# Single substitutions in a minibinder against a Rieske (2Fe-2S) protein

The target is a Rieske (2Fe-2S) protein from Actinomycetota.

Target sequence: MRVSIGSLDDVPADHCVAVADGAAVAVRVDDGVVAFPNRCLHVGGALAGGRVWDGGLTCPNHFWRYRLSDGSHLGGSGSLPSYPTEVTATGEVYVELPDPQRQLSMRERLLAHAREWERGGRG

Starting minibinder sequence: QPSLQGHLEFMDWAQKELVRDDPEARREFNRFAARFQEIAAEPDPERKMARLRAFNRDFLAFVDRVRAR

In silico complex, binder last:
């Protein structure tokens, strides 16, 4: 799902901000943007407002630190997935987020399939 | 014991870069460093965590204040 998060000029470089209705955080790196889930690997607290220094993002809750270039946890194991980003020629920023409908449960998928069979299953 | 590696890295950066050319900020950082050593030596895990939460809040505000100068 491609989501507009506004102008590059409004994305800070010294801390991350919540974007996409709190689903992600974004920070400006050079002429681009790095985006992660708004959830720390430690205990799941929000990353928004995390401070950025020396190429890493420090979670504001317990100071777990993540490398901006690949999301790796610098104090241990694990990593944040990076969301793809695009900056347009006019400076608008987009983030590619998981599609909520692609997260349907196995049960929901099975129910949708069963409804197709009830309609005769023929095209 | 909770890992303090993130604190050590953040404070090392602050000492070397954030406050490098700001004597007043360096003095305030030294007070945070002394406070952190006391917290790290706290034997009670619940009290240590409570003191760390307060430390984290105050240290982040300190970083913001120095950066705003």
């Amino acid at each position: 799902m491609r989501v507009s998060i506004g102008s590059l000029d409004d994305v800070p470089a010294d801390h991350c901000v919540a974007v996409a209705d709190g689903a992600a955080v974004a920070v400006r790196v050079d002429d681009g943007v790095v985006a992660f889930p708004n959830r720390c690997l430690h205990v799941g607290g929000a990353l928004a407002g995390g401070r950025v220094w020396d190429g890493g993002l420090t979670c504001p809750n317990h100071f777990w630190r993540y490398r901006l270039s690949d999301g790796s946890h610098l104090g241990g194991s694990g990593s944040l997935p990076s969301y793809p980003t695009e900056v347009t020629a006019t400076g608008e920023v987009y983030v590619e987020l998981p599609d909520p409908q692609r997260q349907l449960s196995m049960r929901e998928r099975l129910l949708a399939h069963a409804r197709e069979w009830e309609r005769g299953g023929r095209g | 014991q909770p890992s303090l590696q993130g604190h050590l890295e953040f404070m090392d950066w602050a000492q070397k870069e954030l406050v490098r050319d700001d004597p007043e900020a360096r003095r305030e950082f030294n007070r945070f460093a002394a406070r952190f050593q006391e917290i790290a030596a706290e034997p009670d895990p619940e009290r240590k965590m409570a003191r760390l939460r307060a430390f984290n809040r105050d240290f982040l505000a300190f970083v913001d204040r120095v950066r705003a100068r």

All structures and effects on binding are computational predictions, presumably reasonable but not measured.

## Round 1: D64W

Binder D64, on helix 3, forms a salt bridge with target R51 and is replaced by tryptophan. The modelled interface deteriorates sharply, and the starting design remains the incumbent. The variant has no reliable placement on the target, probably because a bulky, neutral indole cannot stand in for a carboxylate paired with arginine.

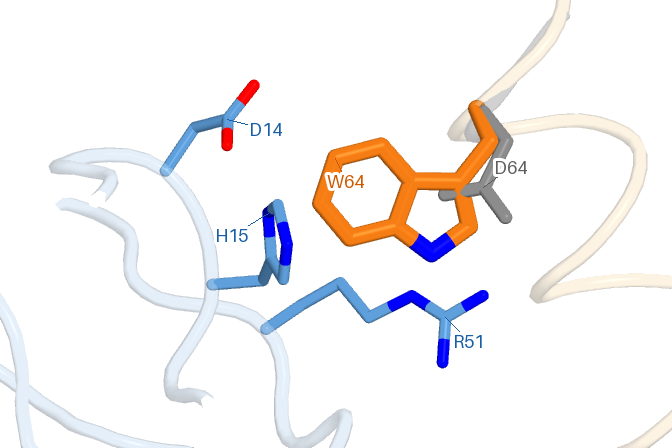
D64W overlaid on the incumbent's pose, with the old side chain in gray, the new one in orange and target D14, H15 and R51 in blue. Only one of the repeated predictions is pictured each time, with dashes for its possible hydrogen bonds; some don't hold up in repeat predictions, and the text doesn't count them.

## Round 2: F59L

Leucine replaces binder F59, a helix 3 residue that rests against target F63. The variant is expected to be a much weaker binder and is discarded. Its bound position is uncertain. Leucine is still hydrophobic, which suggests that the contact depends on the size or flat shape of the aromatic ring.

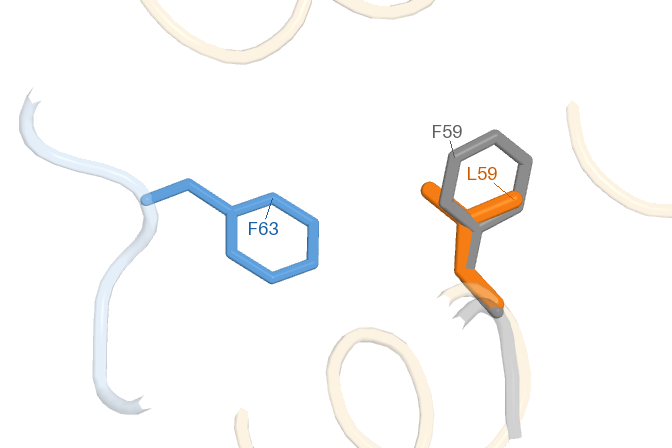
F59L superimposed on the incumbent's pose, beside target F63.

## Round 3: F10S

On binder helix 1, F10 lies against target W53, T58 and F63. With serine in its place, the modelled interface deteriorates severely, and the incumbent stands. No dependable binding mode emerges. A small polar side chain probably leaves a gap where the phenyl ring spans the target's aromatic residues.

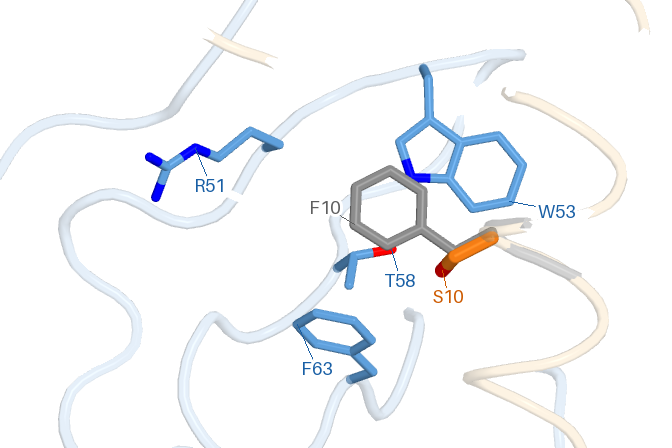
F10S overlaid on the incumbent's pose, with target R51, W53, T58 and F63.

## Round 4: W13G

This substitution removes the side chain of binder W13, which contacts target W53 from helix 1. A far weaker binder is expected, so tryptophan stays. The variant cannot be placed with confidence. Both the missing aromatic contact and glycine's tendency to destabilize helices could contribute.

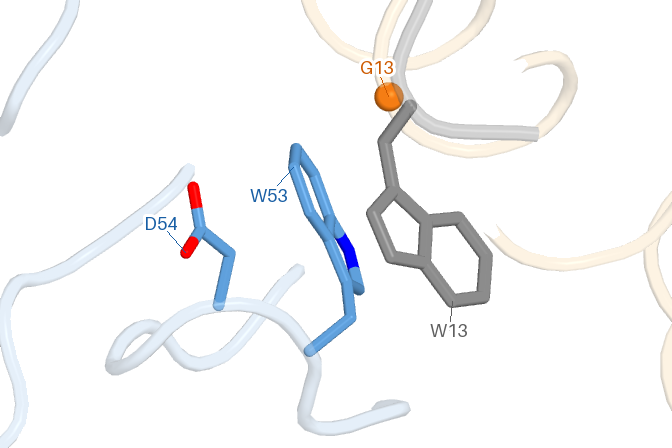
W13G laid onto the incumbent's pose, near target W53 and D54.

## Round 5: N56S

Binder N56, on helix 3, hydrogen bonds to the backbone of target N61 and leans against target F63. When it becomes serine, the modelled interface deteriorates greatly, and the starting design is retained. The prediction settles on no trustworthy arrangement. Serine can also form hydrogen bonds, but it may be too short to reach this target loop.

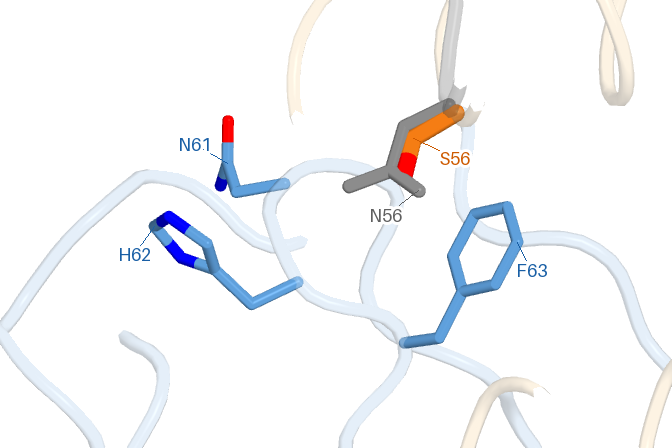
N56S with target N61, H62 and F63.

## Round 6: E9D

Binder E9, on helix 1, only grazes target W53, R65 and L74. Aspartate keeps its charge on a side chain shorter by one methylene. The modelled interface improves, and the E9D variant becomes the incumbent. D9 retains just a faint contact with target W53, so the contacts offer no clear explanation for the gain.

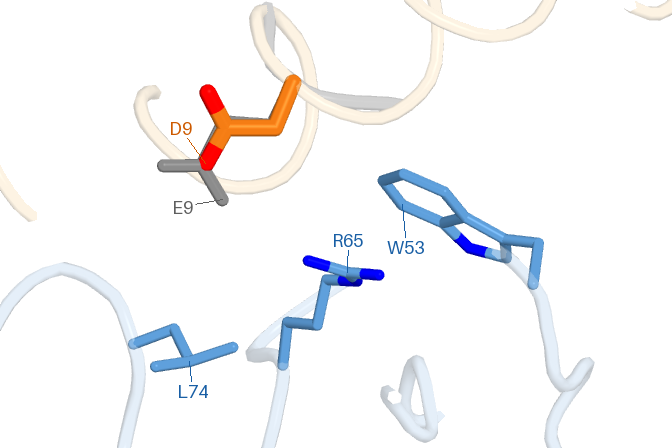
E9D with target W53, R65 and L74.

## Round 7: D9I

The incumbent's D9, in light contact with target W53, is changed to isoleucine. The modelled interface is about as good as before, and D9 is kept. I9 sits more fully against target W53, as suits a hydrophobic side chain beside an indole, but the added packing brings no net benefit.

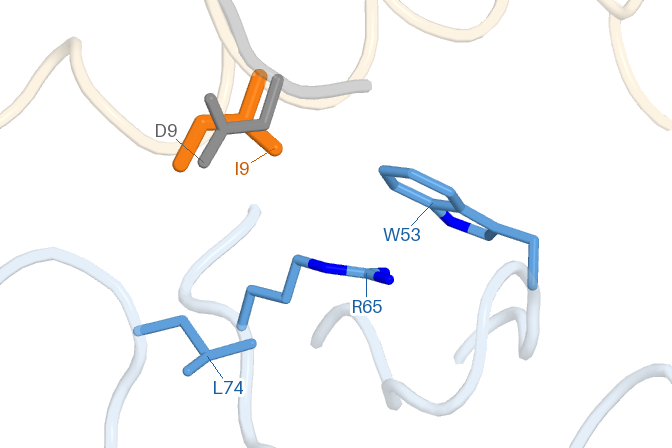
D9I with target W53, R65 and L74.

## Round 8: D9W

Tryptophan now replaces binder D9 at the edge of target W53. This variant is expected to be a much weaker binder and is not carried forward. W9 lies against target L74 and G75 instead. The large ring may fit poorly where isoleucine is tolerated, and its new contacts do not translate into a better design.

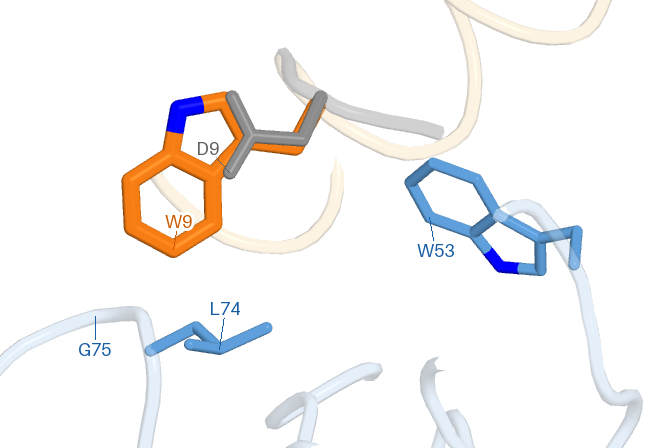
D9W with target W53, L74 and G75.

## Round 9: G6L

Binder G6, on helix 1, makes marginal contact with target F63 and is replaced by leucine. The modelled interface deteriorates drastically, leaving the incumbent in place. No credible bound arrangement is found. Although leucine generally favors helices, the absence of a side chain here may be what lets helix 1 approach the target closely.

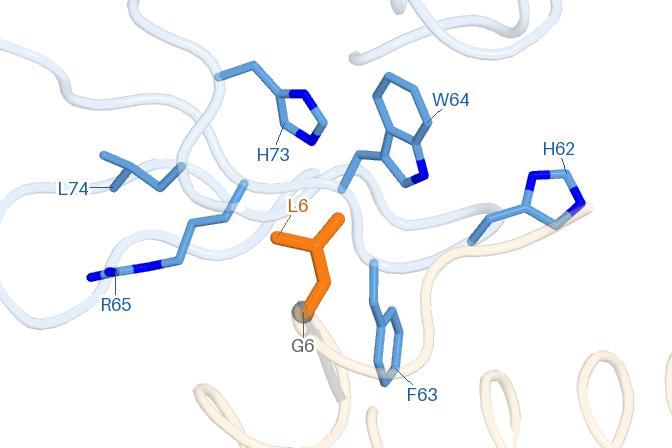
G6L overlaid on the incumbent's pose, among target H62, F63, W64, R65, H73 and L74.

## Round 10: Q5H

Histidine is substituted for binder Q5, which rests against target G75 from helix 1. The result is expected to be a weaker binder, and glutamine is retained. H5 only brushes target G75, perhaps because the rigid imidazole follows this surface less well than a flexible glutamine.

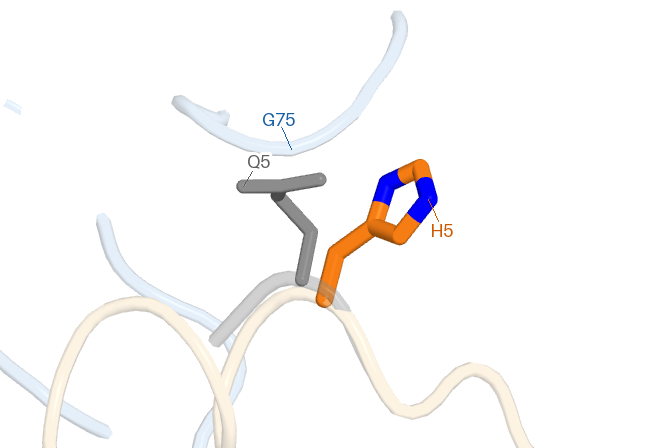
Q5H beside target G75.

## Round 11: D9G

Binder D9, which skims target W53, is reduced to glycine. The modelled interface deteriorates, so the substitution is dropped. G9 makes a similarly slight contact with target W53. The cost may therefore lie within the binder, where glycine could loosen helix 1.

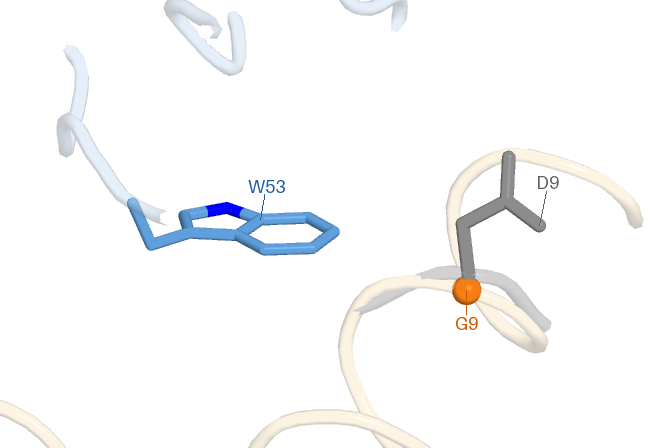
D9G beside target W53.

## Round 12: D9N

Asparagine puts a neutral amide of similar size in place of binder D9, on the fringe of target W53. A far weaker binder is expected, and the incumbent is unchanged. N9 still grazes target W53, leaving the result unexplained by contacts. Loss of charge alone is not a sufficient reason either, because neutral isoleucine does about as well as aspartate.

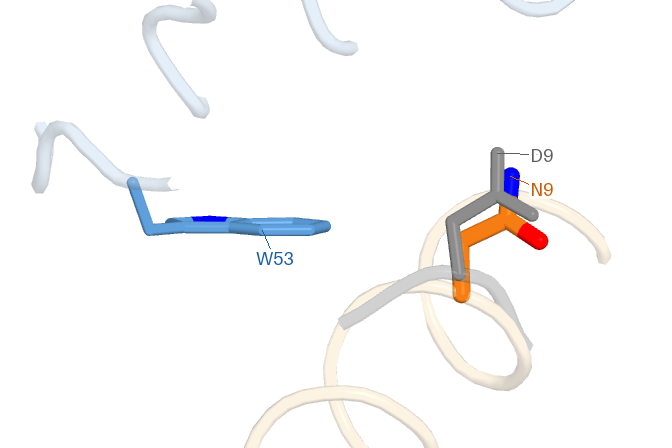
D9N beside target W53.

## Round 13: N56R

Arginine replaces binder N56, which hydrogen bonds to the backbone of target N61 and contacts target F63. The modelled interface improves, and N56R joins E9D in the incumbent. R56 preserves both interactions and also lies along target N61 and H62. Its long side chain probably covers more of the loop while still reaching the backbone, a reading consistent with the poor showing of the shorter serine.

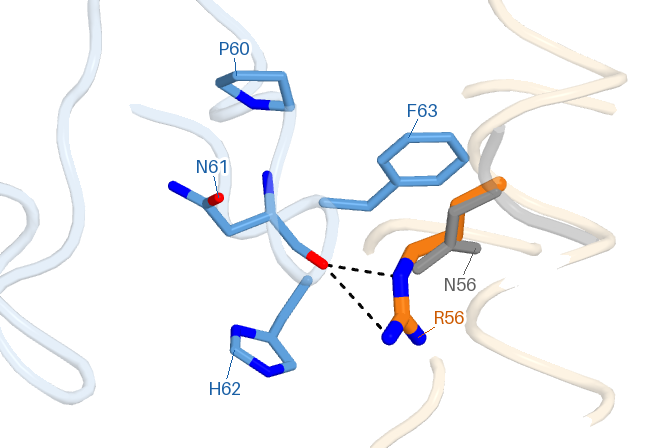
N56R with target P60, N61, H62 and F63.

## Round 14: D64N

Binder D64, the salt-bridge partner of target R51, is changed to asparagine. The variant is expected to be a much weaker binder and is set aside. It has no well-defined position on the target. Asparagine nearly preserves the shape of aspartate yet, like tryptophan, is very costly, which points to the negative charge as the important feature.

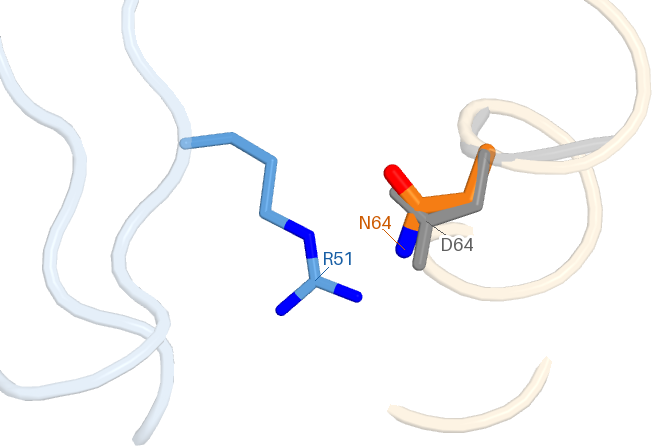
D64N superimposed on the incumbent's pose, beside target R51.

## Round 15: S3E

Binder S3, near the start of helix 1, has no persistent contact with the target and becomes glutamate. A stronger binder is expected, and the incumbent now carries S3E, E9D and N56R. E3 makes no lasting contact either, so direct interactions do not account for the gain. A negative charge near the amino terminus of a helix can stabilize it, which is one possible cause.

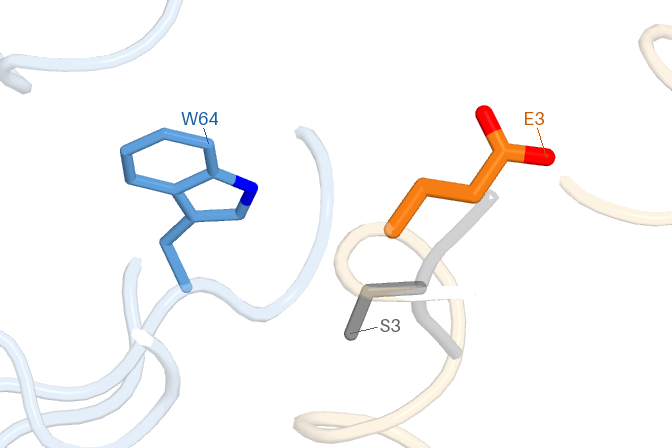
S3E with target W64.

## Round 16: R67Q

From helix 3, binder R67 hydrogen bonds to the backbone of target D14 and V52. On its replacement by glutamine, the modelled interface deteriorates sharply, and arginine is kept. Q67 loses those bonds and only brushes target R51, which now lies against binder F10 and no longer against binder L60. Glutamine probably lacks the reach and the array of donors needed to bridge these stretches of target backbone.

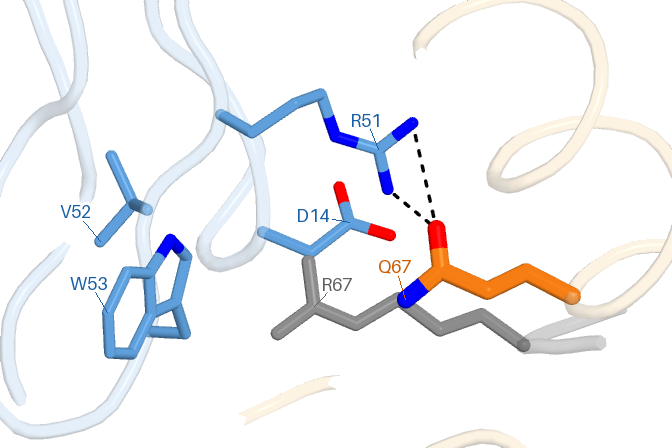
R67Q with target D14, R51, V52 and W53.

## Final design and target preferences

The best design overall carries S3E, E9D and N56R and is expected to be a much stronger binder than the starting design. Its interface is predicted with confidence.

Final sequence: QPELQGHLDFMDWAQKELVRDDPEARREFNRFAARFQEIAAEPDPERKMARLRAFRRDFLAFVDRVRAR

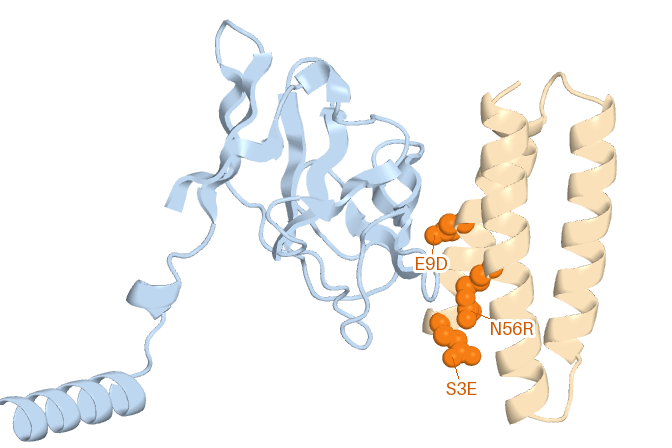
The final complex, with the target in pale blue, the binder in pale orange and the side chains changed by S3E, E9D and N56R as orange spheres.

The predictions favor a binder that covers target W53 and F63 with large, mostly aromatic side chains. On helix 1, H7 meets target F63, F10 spans target W53, T58 and F63, and W13 meets target W53. On helix 3, F59 contacts target F63, while L60 contacts target R51, P60 and F63. The smaller residues tried at binder positions 10, 13 and 59 are strongly disfavored. The roles of H7 and L60 are inferred from contacts alone.

Around this core, the predictions favor specific polar groups on helix 3. These are a long hydrogen-bond donor, arginine, at position 56 for the target's N61 loop, a carboxylate at 64 for target R51, and arginine at 67 for the backbone of target D14 and V52. Shortening binder residue 56 or 67, or neutralizing 64, is best avoided.

At the margin of the interface, the preferred binder residues are glutamate at 3, glutamine over histidine at 5, and glycine over leucine at 6, where space appears limited. At position 9, aspartate and isoleucine are predicted to serve about equally well, whereas glycine and especially asparagine and tryptophan are disfavored.